Design review of an antibody Fv against a PRC-barrel protein

The target is a PRC-barrel domain-containing protein from Alphaproteobacteria: MTTIATDETRSLIASDKVEGTAVFNRAGERLGTVSRFMVDKRSGKVDYAVLSFGGLFGLGRDHYPLPWNVLTYDTHRGGYVVDLDPKVLENAPRYAEEREPAFDERYGRELYTYYGIAWPY

The starting Fv, with each chain numbered sequentially: VH: QVQLVQSGAEVKKPGESLKISCKGSGYTFTKYYIGWVRQKPGKGLEWVGIINIRDLKTRYSPSFQGLVTFSADKSSSTAYLQWSSLQASDTAIYYCARYPRGPRSSYLEVWGQGTTVTVSS VL: QSVLTQPPSASGTPGQRVTISCSGGSSNIGSTDVNWYQQLPATAPKLLIYNNNKRASGVSDRFSGSKSGTSASLAISGLQSVDEADYFCAAVDEDRLVQLFGGGTKLTVL

Folding the sequences together gives this model.
Amino acid sequence: MTTIATDETRSLIASDKVEGTAVFNRAGERLGTVSRFMVDKRSGKVDYAVLSFGGLFGLGRDHYPLPWNVLTYDTHRGGYVVDLDPKVLENAPRYAEEREPAFDERYGRELYTYYGIAWPY
Amino acid sequence: QVQLVQSGAEVKKPGESLKISCKGSGYTFTKYYIGWVRQKPGKGLEWVGIINIRDLKTRYSPSFQGLVTFSADKSSSTAYLQWSSLQASDTAIYYCARYPRGPRSSYLEVWGQGTTVTVSS
Amino acid sequence: QSVLTQPPSASGTPGQRVTISCSGGSSNIGSTDVNWYQQLPATAPKLLIYNNNKRASGVSDRFSGSKSGTSASLAISGLQSVDEADYFCAAVDEDRLVQLFGGGTKLTVL
Repeated sequence: MTTIATDETRSLIASDKVEGTAVFNRAGERLGTVSRFMVDKRSGKVDYAVLSFGGLFGLGRDHYPLPWNVLTYDTHRGGYVVDLDPKVLENAPRYAEEREPAFDERYGRELYTYYGIAWPY
Repeated sequence: QVQLVQSGAEVKKPGESLKISCKGSGYTFTKYYIGWVRQKPGKGLEWVGIINIRDLKTRYSPSFQGLVTFSADKSSSTAYLQWSSLQASDTAIYYCARYPRGPRSSYLEVWGQGTTVTVSS
Repeated sequence: QSVLTQPPSASGTPGQRVTISCSGGSSNIGSTDVNWYQQLPATAPKLLIYNNNKRASGVSDRFSGSKSGTSASLAISGLQSVDEADYFCAAVDEDRLVQLFGGGTKLTVL
């Protein structure tokens, strides 16, 4: 008796379904995919969604850590919508796959400041 | 103020080598990709390929694979296109152009003035 | 070799609206963004429209782009003699990982 299998019904996503989920802008144009969530070990809250955008012609793929609350799940599209001005992403903090940052408090404060969002800690 | 300035016209004979340059200014050169585009006399635009200046990785159009080499000098903010052995069919104008950063960035936003290469015996 | 098809020429009189078509396939226009470049005589190309319908900086709102299925269109309203140029569509082919250009359309203002 399976009654619930959607995000809307439970407001939940299985952790193994996160990677590869599509990411769109407000106009419904595909920007890239989710790489992973960075979850605070103590609170269980998602501090960042790491998105995979950019790169051209199979070259250079950048990772964009975003504060979780700039994402909204759209069940019609089956993916996340980023409510950001394109210029914000053009200049956003990012890292190459081989140079992942430590995600320490200083990094988090600077990242949230870039997006104009209060640092929760 | 973003500019790409290319080296001057070249007149060469078949079999000679050539290296032409594209100097970027007014921006952080190493953050961007440089594309190369060929235009034969009286013809349209042909994509030669792209180089990621940050890591120097390249992708060539299949029509040019093995015929040209891209390189760059980060300290002088200069990208290069070179041939080891020119052919008469290489006679064309060669443009460099810069791709933007970020998602959905597969368009050439800033163009150099072009370098005319003439190969004749 | 171009795999994006454009008419080789187009024409109009001052004040008229002209459209230039660009057709491709499912692995390029059907799945990726279309960009348009203007090349005035004896000059380098310049970006005109990017990501299907967005105007590059400094481009008049007389220029507009659209895309439907595997086809794209550039429209020029209020045609002026300074619009006389070659126009190229472009798109990435995701299967081949290359940039494609259309063959170009020479626009004449009569």

Every structure and binding outcome here comes from computation, and none is measured.

Trial 1 makes heavy Y33->L + light V92->F, which is predicted to disfavor binding. In the starting design, heavy Y33 lies against target L56 and L59 and hydrogen bonds to the L59 backbone, while light V92 meets target F57. The variant cannot be placed reliably, so either the lost ring or the added bulk could be responsible. The starting design remains the template.

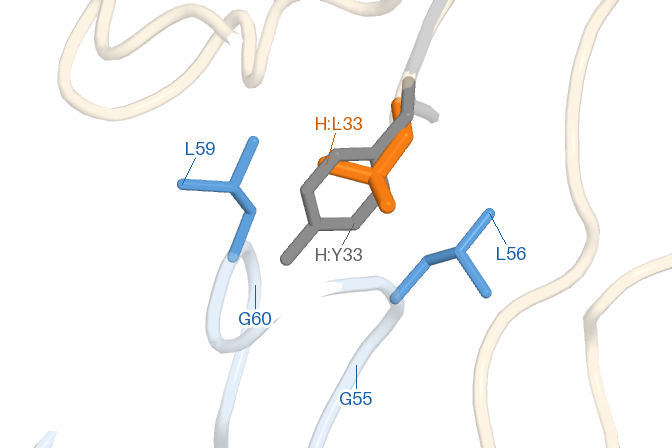
Heavy Y33->L near target L56 and L59, with the old side chain gray, the new one orange and target residues blue. Only one of the repeated predictions is pictured each time, with dashes for its possible hydrogen bonds; only those that persist from model to model count as bonds in the text.

With heavy Y99->F + heavy R101->H in trial 2, the binder is expected to bind about as before. Heavy F99 keeps the tyrosine's contacts with target L56 and F57, suggesting that the ring matters more than the hydroxyl. Heavy H101 still rests on target R94 and replaces a close pairing of positive charges with a hydrogen bond. That brings no net gain, and neither mutation is kept.

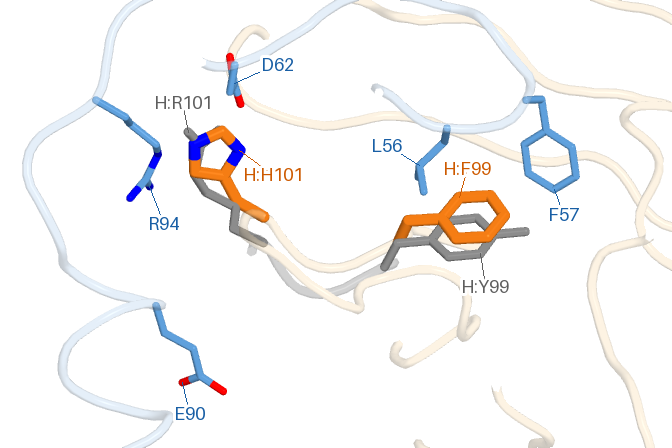
Heavy Y99->F + heavy R101->H with target L56, F57 and R94.

Trial 3 evaluates heavy Y33->F + light L97->I, and the modelled binding is about as tight as the template's. Heavy F33 gives up the backbone hydrogen bond but covers target G55, L56 and L59. Light I97 meets target F57 as the leucine did. An aromatic face seems sufficient against this hydrophobic target loop. The template is unchanged.

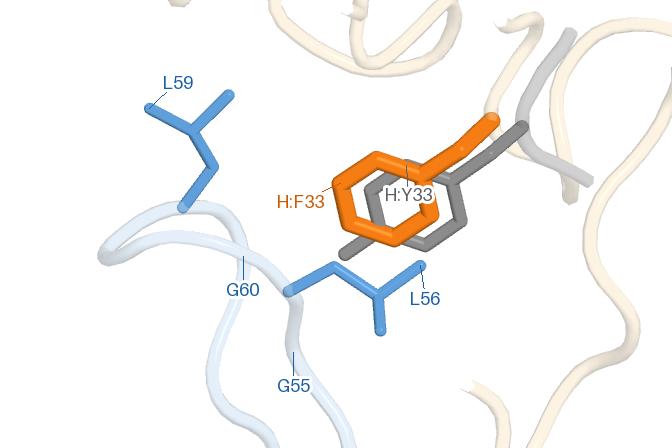
Heavy Y33->F beside target G55, L56 and L59.

In trial 4, heavy R104->G + heavy S105->I within CDR-H3 disfavors predicted binding and is dropped. In the template, heavy R104 forms a salt bridge with target E29 and leans on target L31, while heavy S105 only grazes target L56. No dependable pose emerges for the variant, so its contacts cannot explain the loss or assign it to either mutation.

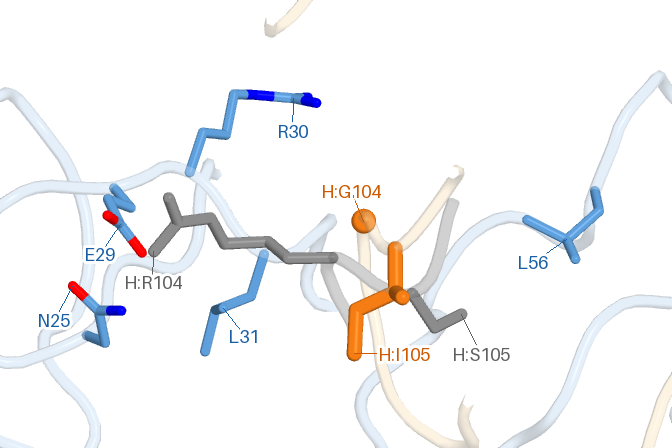
Heavy R104->G + heavy S105->I with target E29, L31 and L56.

Once trial 5 introduces light V98->F + light Q99->G, computed binding stays about the same. Light position 98 only brushes target F57 with either side chain, and glycine at light 99 loses most of the glutamine's contact with that ring. This contact appears dispensable, at least alongside light F98. The template stands.

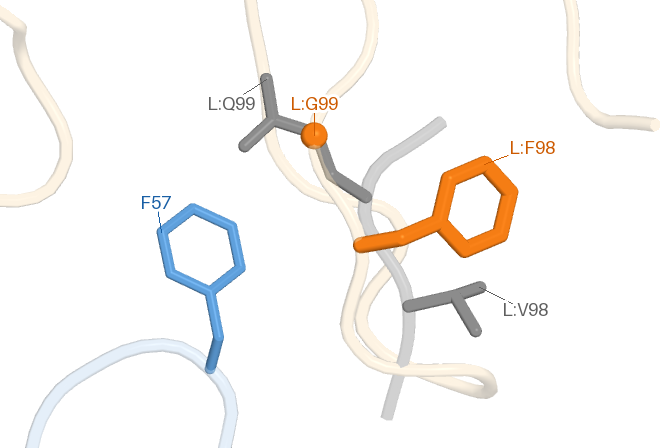
Light V98->F + light Q99->G next to target F57.

Trial 6 tests heavy K31->N + light K54->Y, and the result is a tighter predicted binder than the template. Heavy 31 has no lasting contact before or after. Light K54 loses its salt bridge to target E29, which the tyrosine scarcely reaches. Both mutations remove positive charge, but the contacts do not explain the gain. This variant becomes the template.

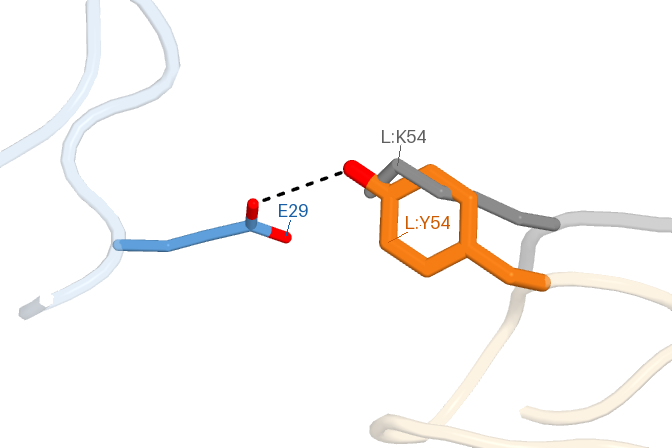
Light K54->Y near target E29.

In trial 7, heavy R104->G + light D33->N is predicted to favor binding. The glycine gives up the salt bridge to target E29 and most of the contact with target L31. Light N33, however, hydrogen bonds to target E29, where the aspartate made no stable contact. Replacing an acid with a neutral donor plausibly lets the light chain approach that glutamate. Elsewhere, heavy Y33 and R59 gain hydrogen bonds to the backbones of target L56 and F57, respectively, and heavy P103 reaches target Y64. Both mutations are carried forward.

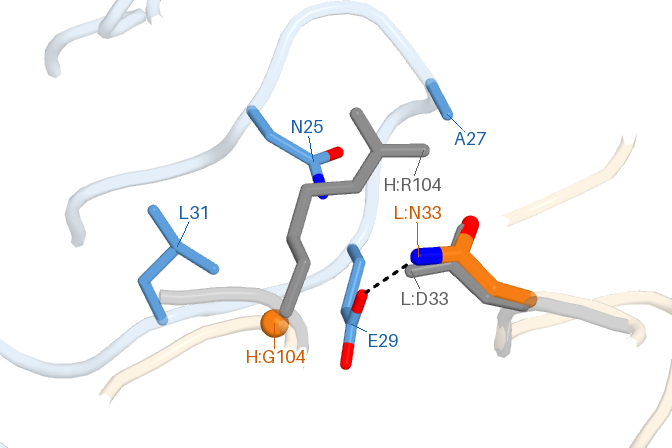
Heavy R104->G + light D33->N near target E29 and L31, with the old binder laid onto the new pose.

With heavy N52->L + heavy R101->K in trial 8, the binder is expected to bind far more loosely. Heavy L52 makes firmer contact with target L59 than the asparagine did. In the template, heavy R101 lies along target R94 and forms a salt bridge with target D62. The lysine loses that bridge, instead touching target N91 and making a backbone hydrogen bond with target R94, while heavy P103 leaves target L31. Positive charge alone may not replace arginine's flat, hydrogen-bonding end, though the leucine could share the blame. Neither mutation is kept.

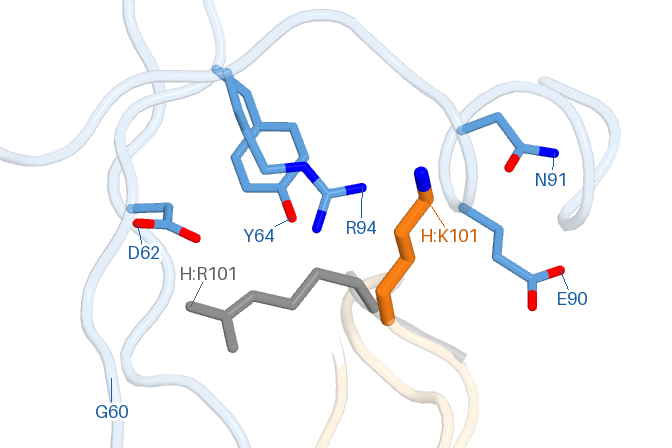
Heavy R101->K among target D62, N91 and R94.

Trial 9 evaluates heavy Y99->F + light L97->E, giving a looser modelled binder than the template. Heavy F99 holds target L56 but loses F57. Light E97 presses closer to target F57 than the leucine did, and light Q99 loses its hold on that ring. Since heavy F99 was tolerated in trial 2, a carboxylate beside a hydrophobic ring is the likelier cause, although the backgrounds differ. The template stays.

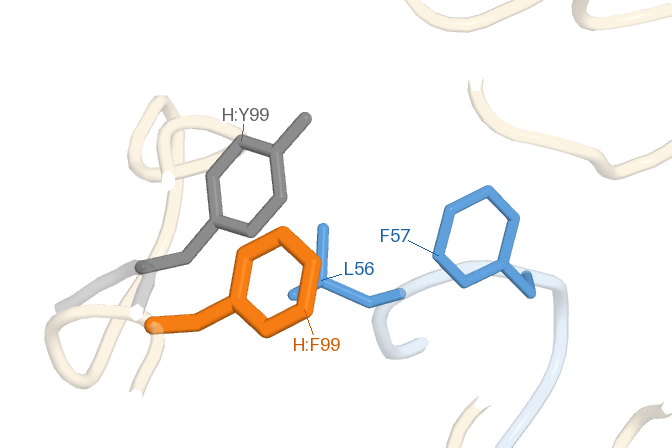
Heavy Y99->F beside target L56 and F57.

In trial 10, heavy N31->M + light Y50->N strongly disfavors predicted binding and is discarded. Heavy 31 only skims target R94 in either form. Light Y50, a framework residue, lies against target K87, whereas the smaller asparagine makes no lasting contact. Heavy Y33 also loses its hydrogen bond to the target L56 backbone. The ring at light 50 may help seat the binder, as aromatic faces suit the long side chain of lysine.

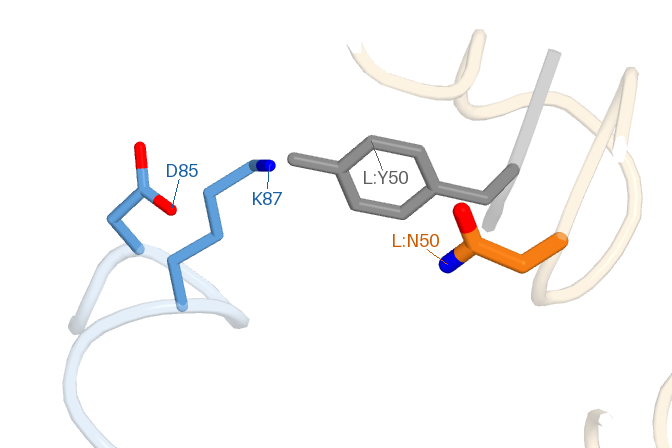
Light Y50->N near target D85 and K87.

Once trial 11 introduces heavy Y32->L + heavy G102->N, computed binding is much weaker. In the template, heavy Y32 just reaches target E90, and heavy G102 sits lightly against target F53, L56 and Y64. The variant has no trustworthy pose. One possibility is that CDR-H3 needs glycine's small size or backbone freedom here, but the two mutations cannot be separated. Both are dropped.

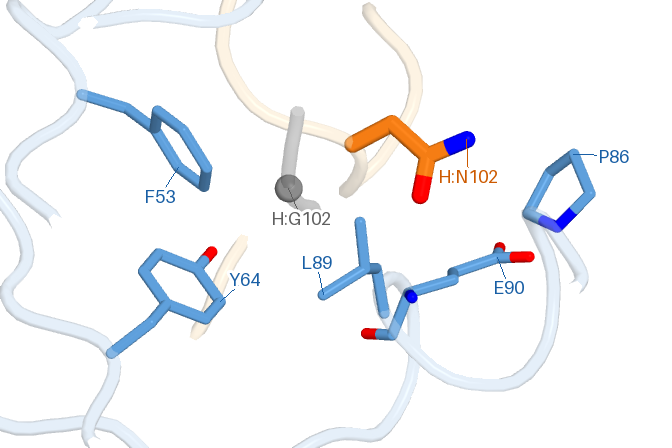
Heavy G102->N with target F53, Y64, L89 and E90.

Trial 12 tests heavy G104->R + heavy Y107->G, and the result is a far looser predicted binder. The restored arginine lies on target L31 and hydrogen bonds to the target R30 backbone, without recovering its salt bridge. Heavy G107 loses the tyrosine's faint contact with target K87. The hydrogen bonds from light N33 to target E29 and from heavy R59 to the target F57 backbone disappear, as does a close approach between the acids heavy E109 and target E90. These scattered changes suggest that the binder shifts on the target. The template is retained.

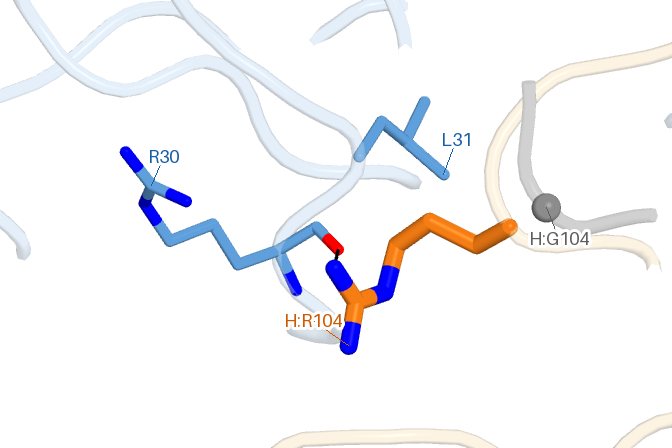
Heavy G104->R near target R30 and L31, with the old binder laid onto the new pose.

In trial 13, heavy R101->D + light Y50->F is predicted to disfavor binding strongly. An aspartate might complement target R94, but it also puts negative charge where heavy R101 pairs with target D62. Light F50 retains the ring that meets target K87 in the template, so the charge reversal seems the likelier cause. There is no reliable pose to confirm this, and neither mutation is kept.

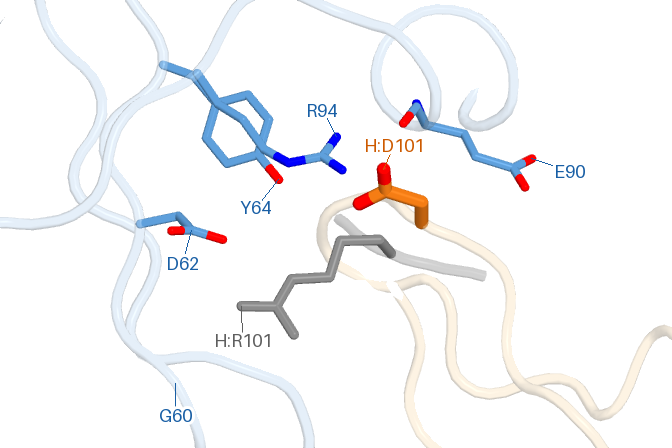
Heavy R101->D near target D62, E90 and R94, with the variant laid onto the earlier design's pose.

With heavy N52->D + heavy S105->I in trial 14, the binder is expected to bind more tightly. Heavy 52 stays at the fringe of target L59 and G60. Heavy S105 only grazed target L56, whereas the isoleucine settles against target E90. Heavy G102 gains a backbone hydrogen bond to target Y64, and heavy P103 reaches target L51. A better-seated CDR-H3 may outweigh two apparent costs: heavy R54 nears the like-charged target R94, and heavy R59 loses its hydrogen bond to the target F57 backbone. Heavy G104 and I105 fared poorly together in trial 4, so their value seems to depend on the surrounding sequence. This variant becomes the template.

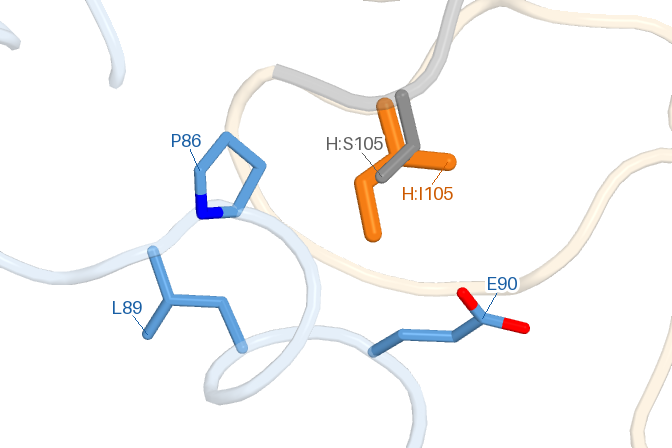
Heavy S105->I with target P86, L89 and E90.

Trial 15 evaluates heavy K57->G + light D95->I, and modelled binding is about as tight as the template's. Heavy 57 remains marginal to target L59, and light 95 has no stable contact in either form, which probably explains the tolerance. Heavy R101 regains a salt bridge with target D62 without a clear benefit. The template is unchanged.

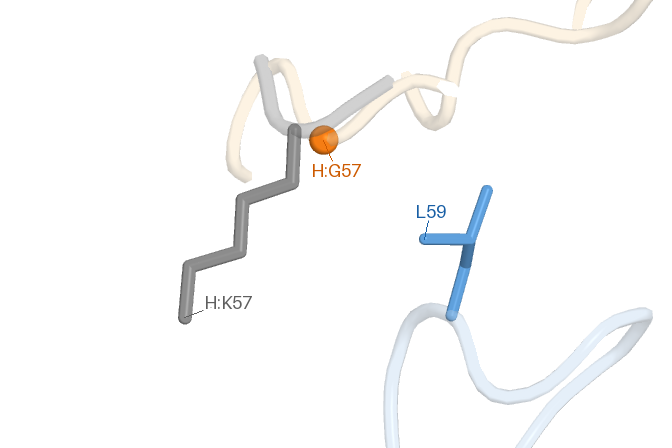
Heavy K57->G near target L59.

In trial 16, heavy Y99->K + light L97->V strongly disfavors computed binding and is dropped. The lysine loses the tyrosine's contacts with target L56 and F57, and heavy Y33 and I50 also come away from target L56. Light V97 meets target F57 more fully than the leucine did, and heavy R101 pairs with target D62, but these do not compensate. Swapping a ring for a charge probably disrupts the pocket that holds the hydrophobic target loop.

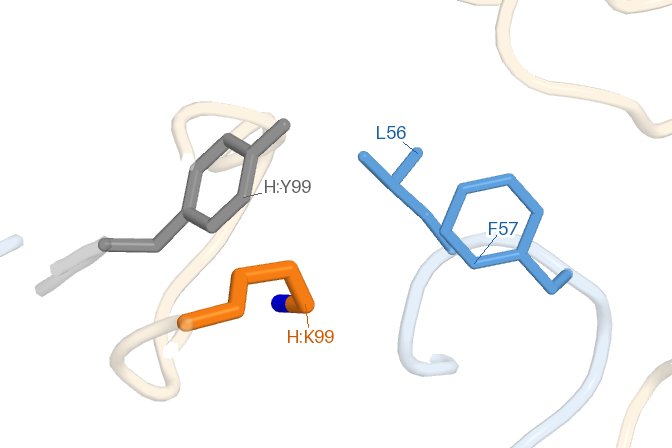
Heavy Y99->K beside target L56 and F57.

Once trial 17 introduces heavy S106->G + light Q99->N, the binder is predicted to bind far more loosely. In the template, heavy S106 brushes target L56 and light Q99 rests on target F57. The variant cannot be placed with confidence. Since glycine at light 99 was tolerated in trial 5, lost glutamine contact alone is an unlikely explanation. A floppier CDR-H3 or a poorly placed asparagine could each contribute. Neither mutation is kept.

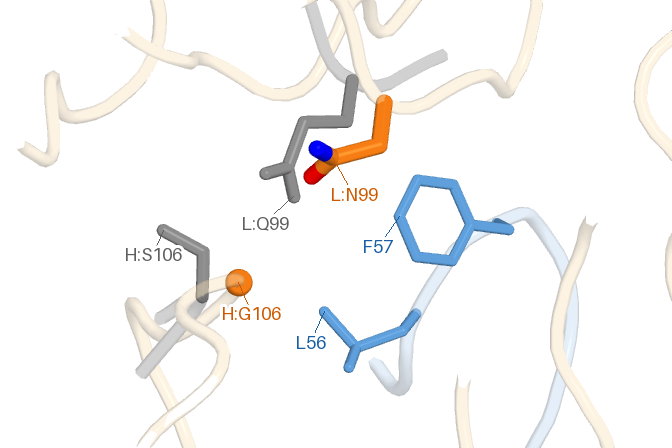
Heavy S106->G + light Q99->N with target L56 and F57.

The best design overall is the template from trial 14: VH: QVQLVQSGAEVKKPGESLKISCKGSGYTFTNYYIGWVRQKPGKGLEWVGIIDIRDLKTRYSPSFQGLVTFSADKSSSTAYLQWSSLQASDTAIYYCARYPRGPGISYLEVWGQGTTVTVSS VL: QSVLTQPPSASGTPGQRVTISCSGGSSNIGSTNVNWYQQLPATAPKLLIYNNNYRASGVSDRFSGSKSGTSASLAISGLQSVDEADYFCAAVDEDRLVQLFGGGTKLTVL

It carries heavy K31->N + heavy N52->D + heavy R104->G + heavy S105->I + light D33->N + light K54->Y. Its predicted binding is far better than the starting design's, and confidence in the modelled interface is moderate. The mutations arrived in pairs, so none earns credit alone.

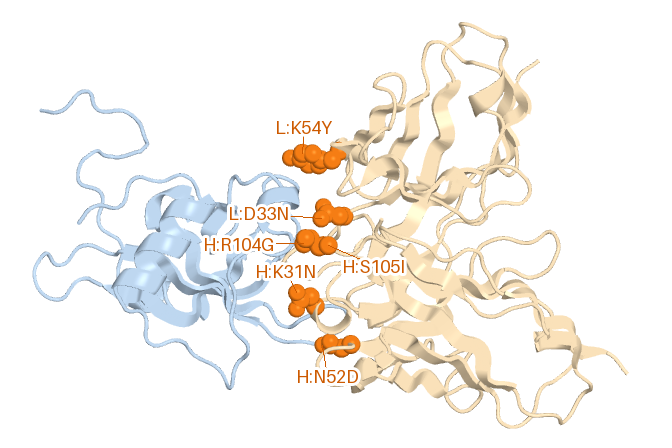
The final complex, with the target pale blue, the binder pale orange and side chains that differ from the start as orange spheres.

The predictions favor a largely hydrophobic pocket around target L56, F57 and L59, built from heavy Y33, W47, I50 and Y99 and light V92, with heavy R59 and light Q99 also against target F57. Aromatic rings appear to suit heavy 33 and 99, and their hydroxyls seem less important. They also favor a closely seated CDR-H3, with glycines at heavy 102 and 104 flanking heavy P103, which lies on target L31, L51, F53, Y64 and L89. Nearby, heavy P100 and I105 rest on target E90 and heavy Y107 hydrogen bonds to it. On the light chain, the favored arrangement has a neutral donor at 33 for target E29, tyrosine retained at 50, and N51 and Y54 against target P86.

Within the limits of paired mutations, the predictions argue against lysine at heavy 99, glutamate at light 97, a larger residue at heavy 102, and glycine at heavy 106 or 107. Heavy 101 accommodates arginine or histidine, while variants with lysine or aspartate fare much worse. Salt bridges alone are a poor guide, since predicted binding improves in trials 6 and 7 even as each gives up a bridge to target E29.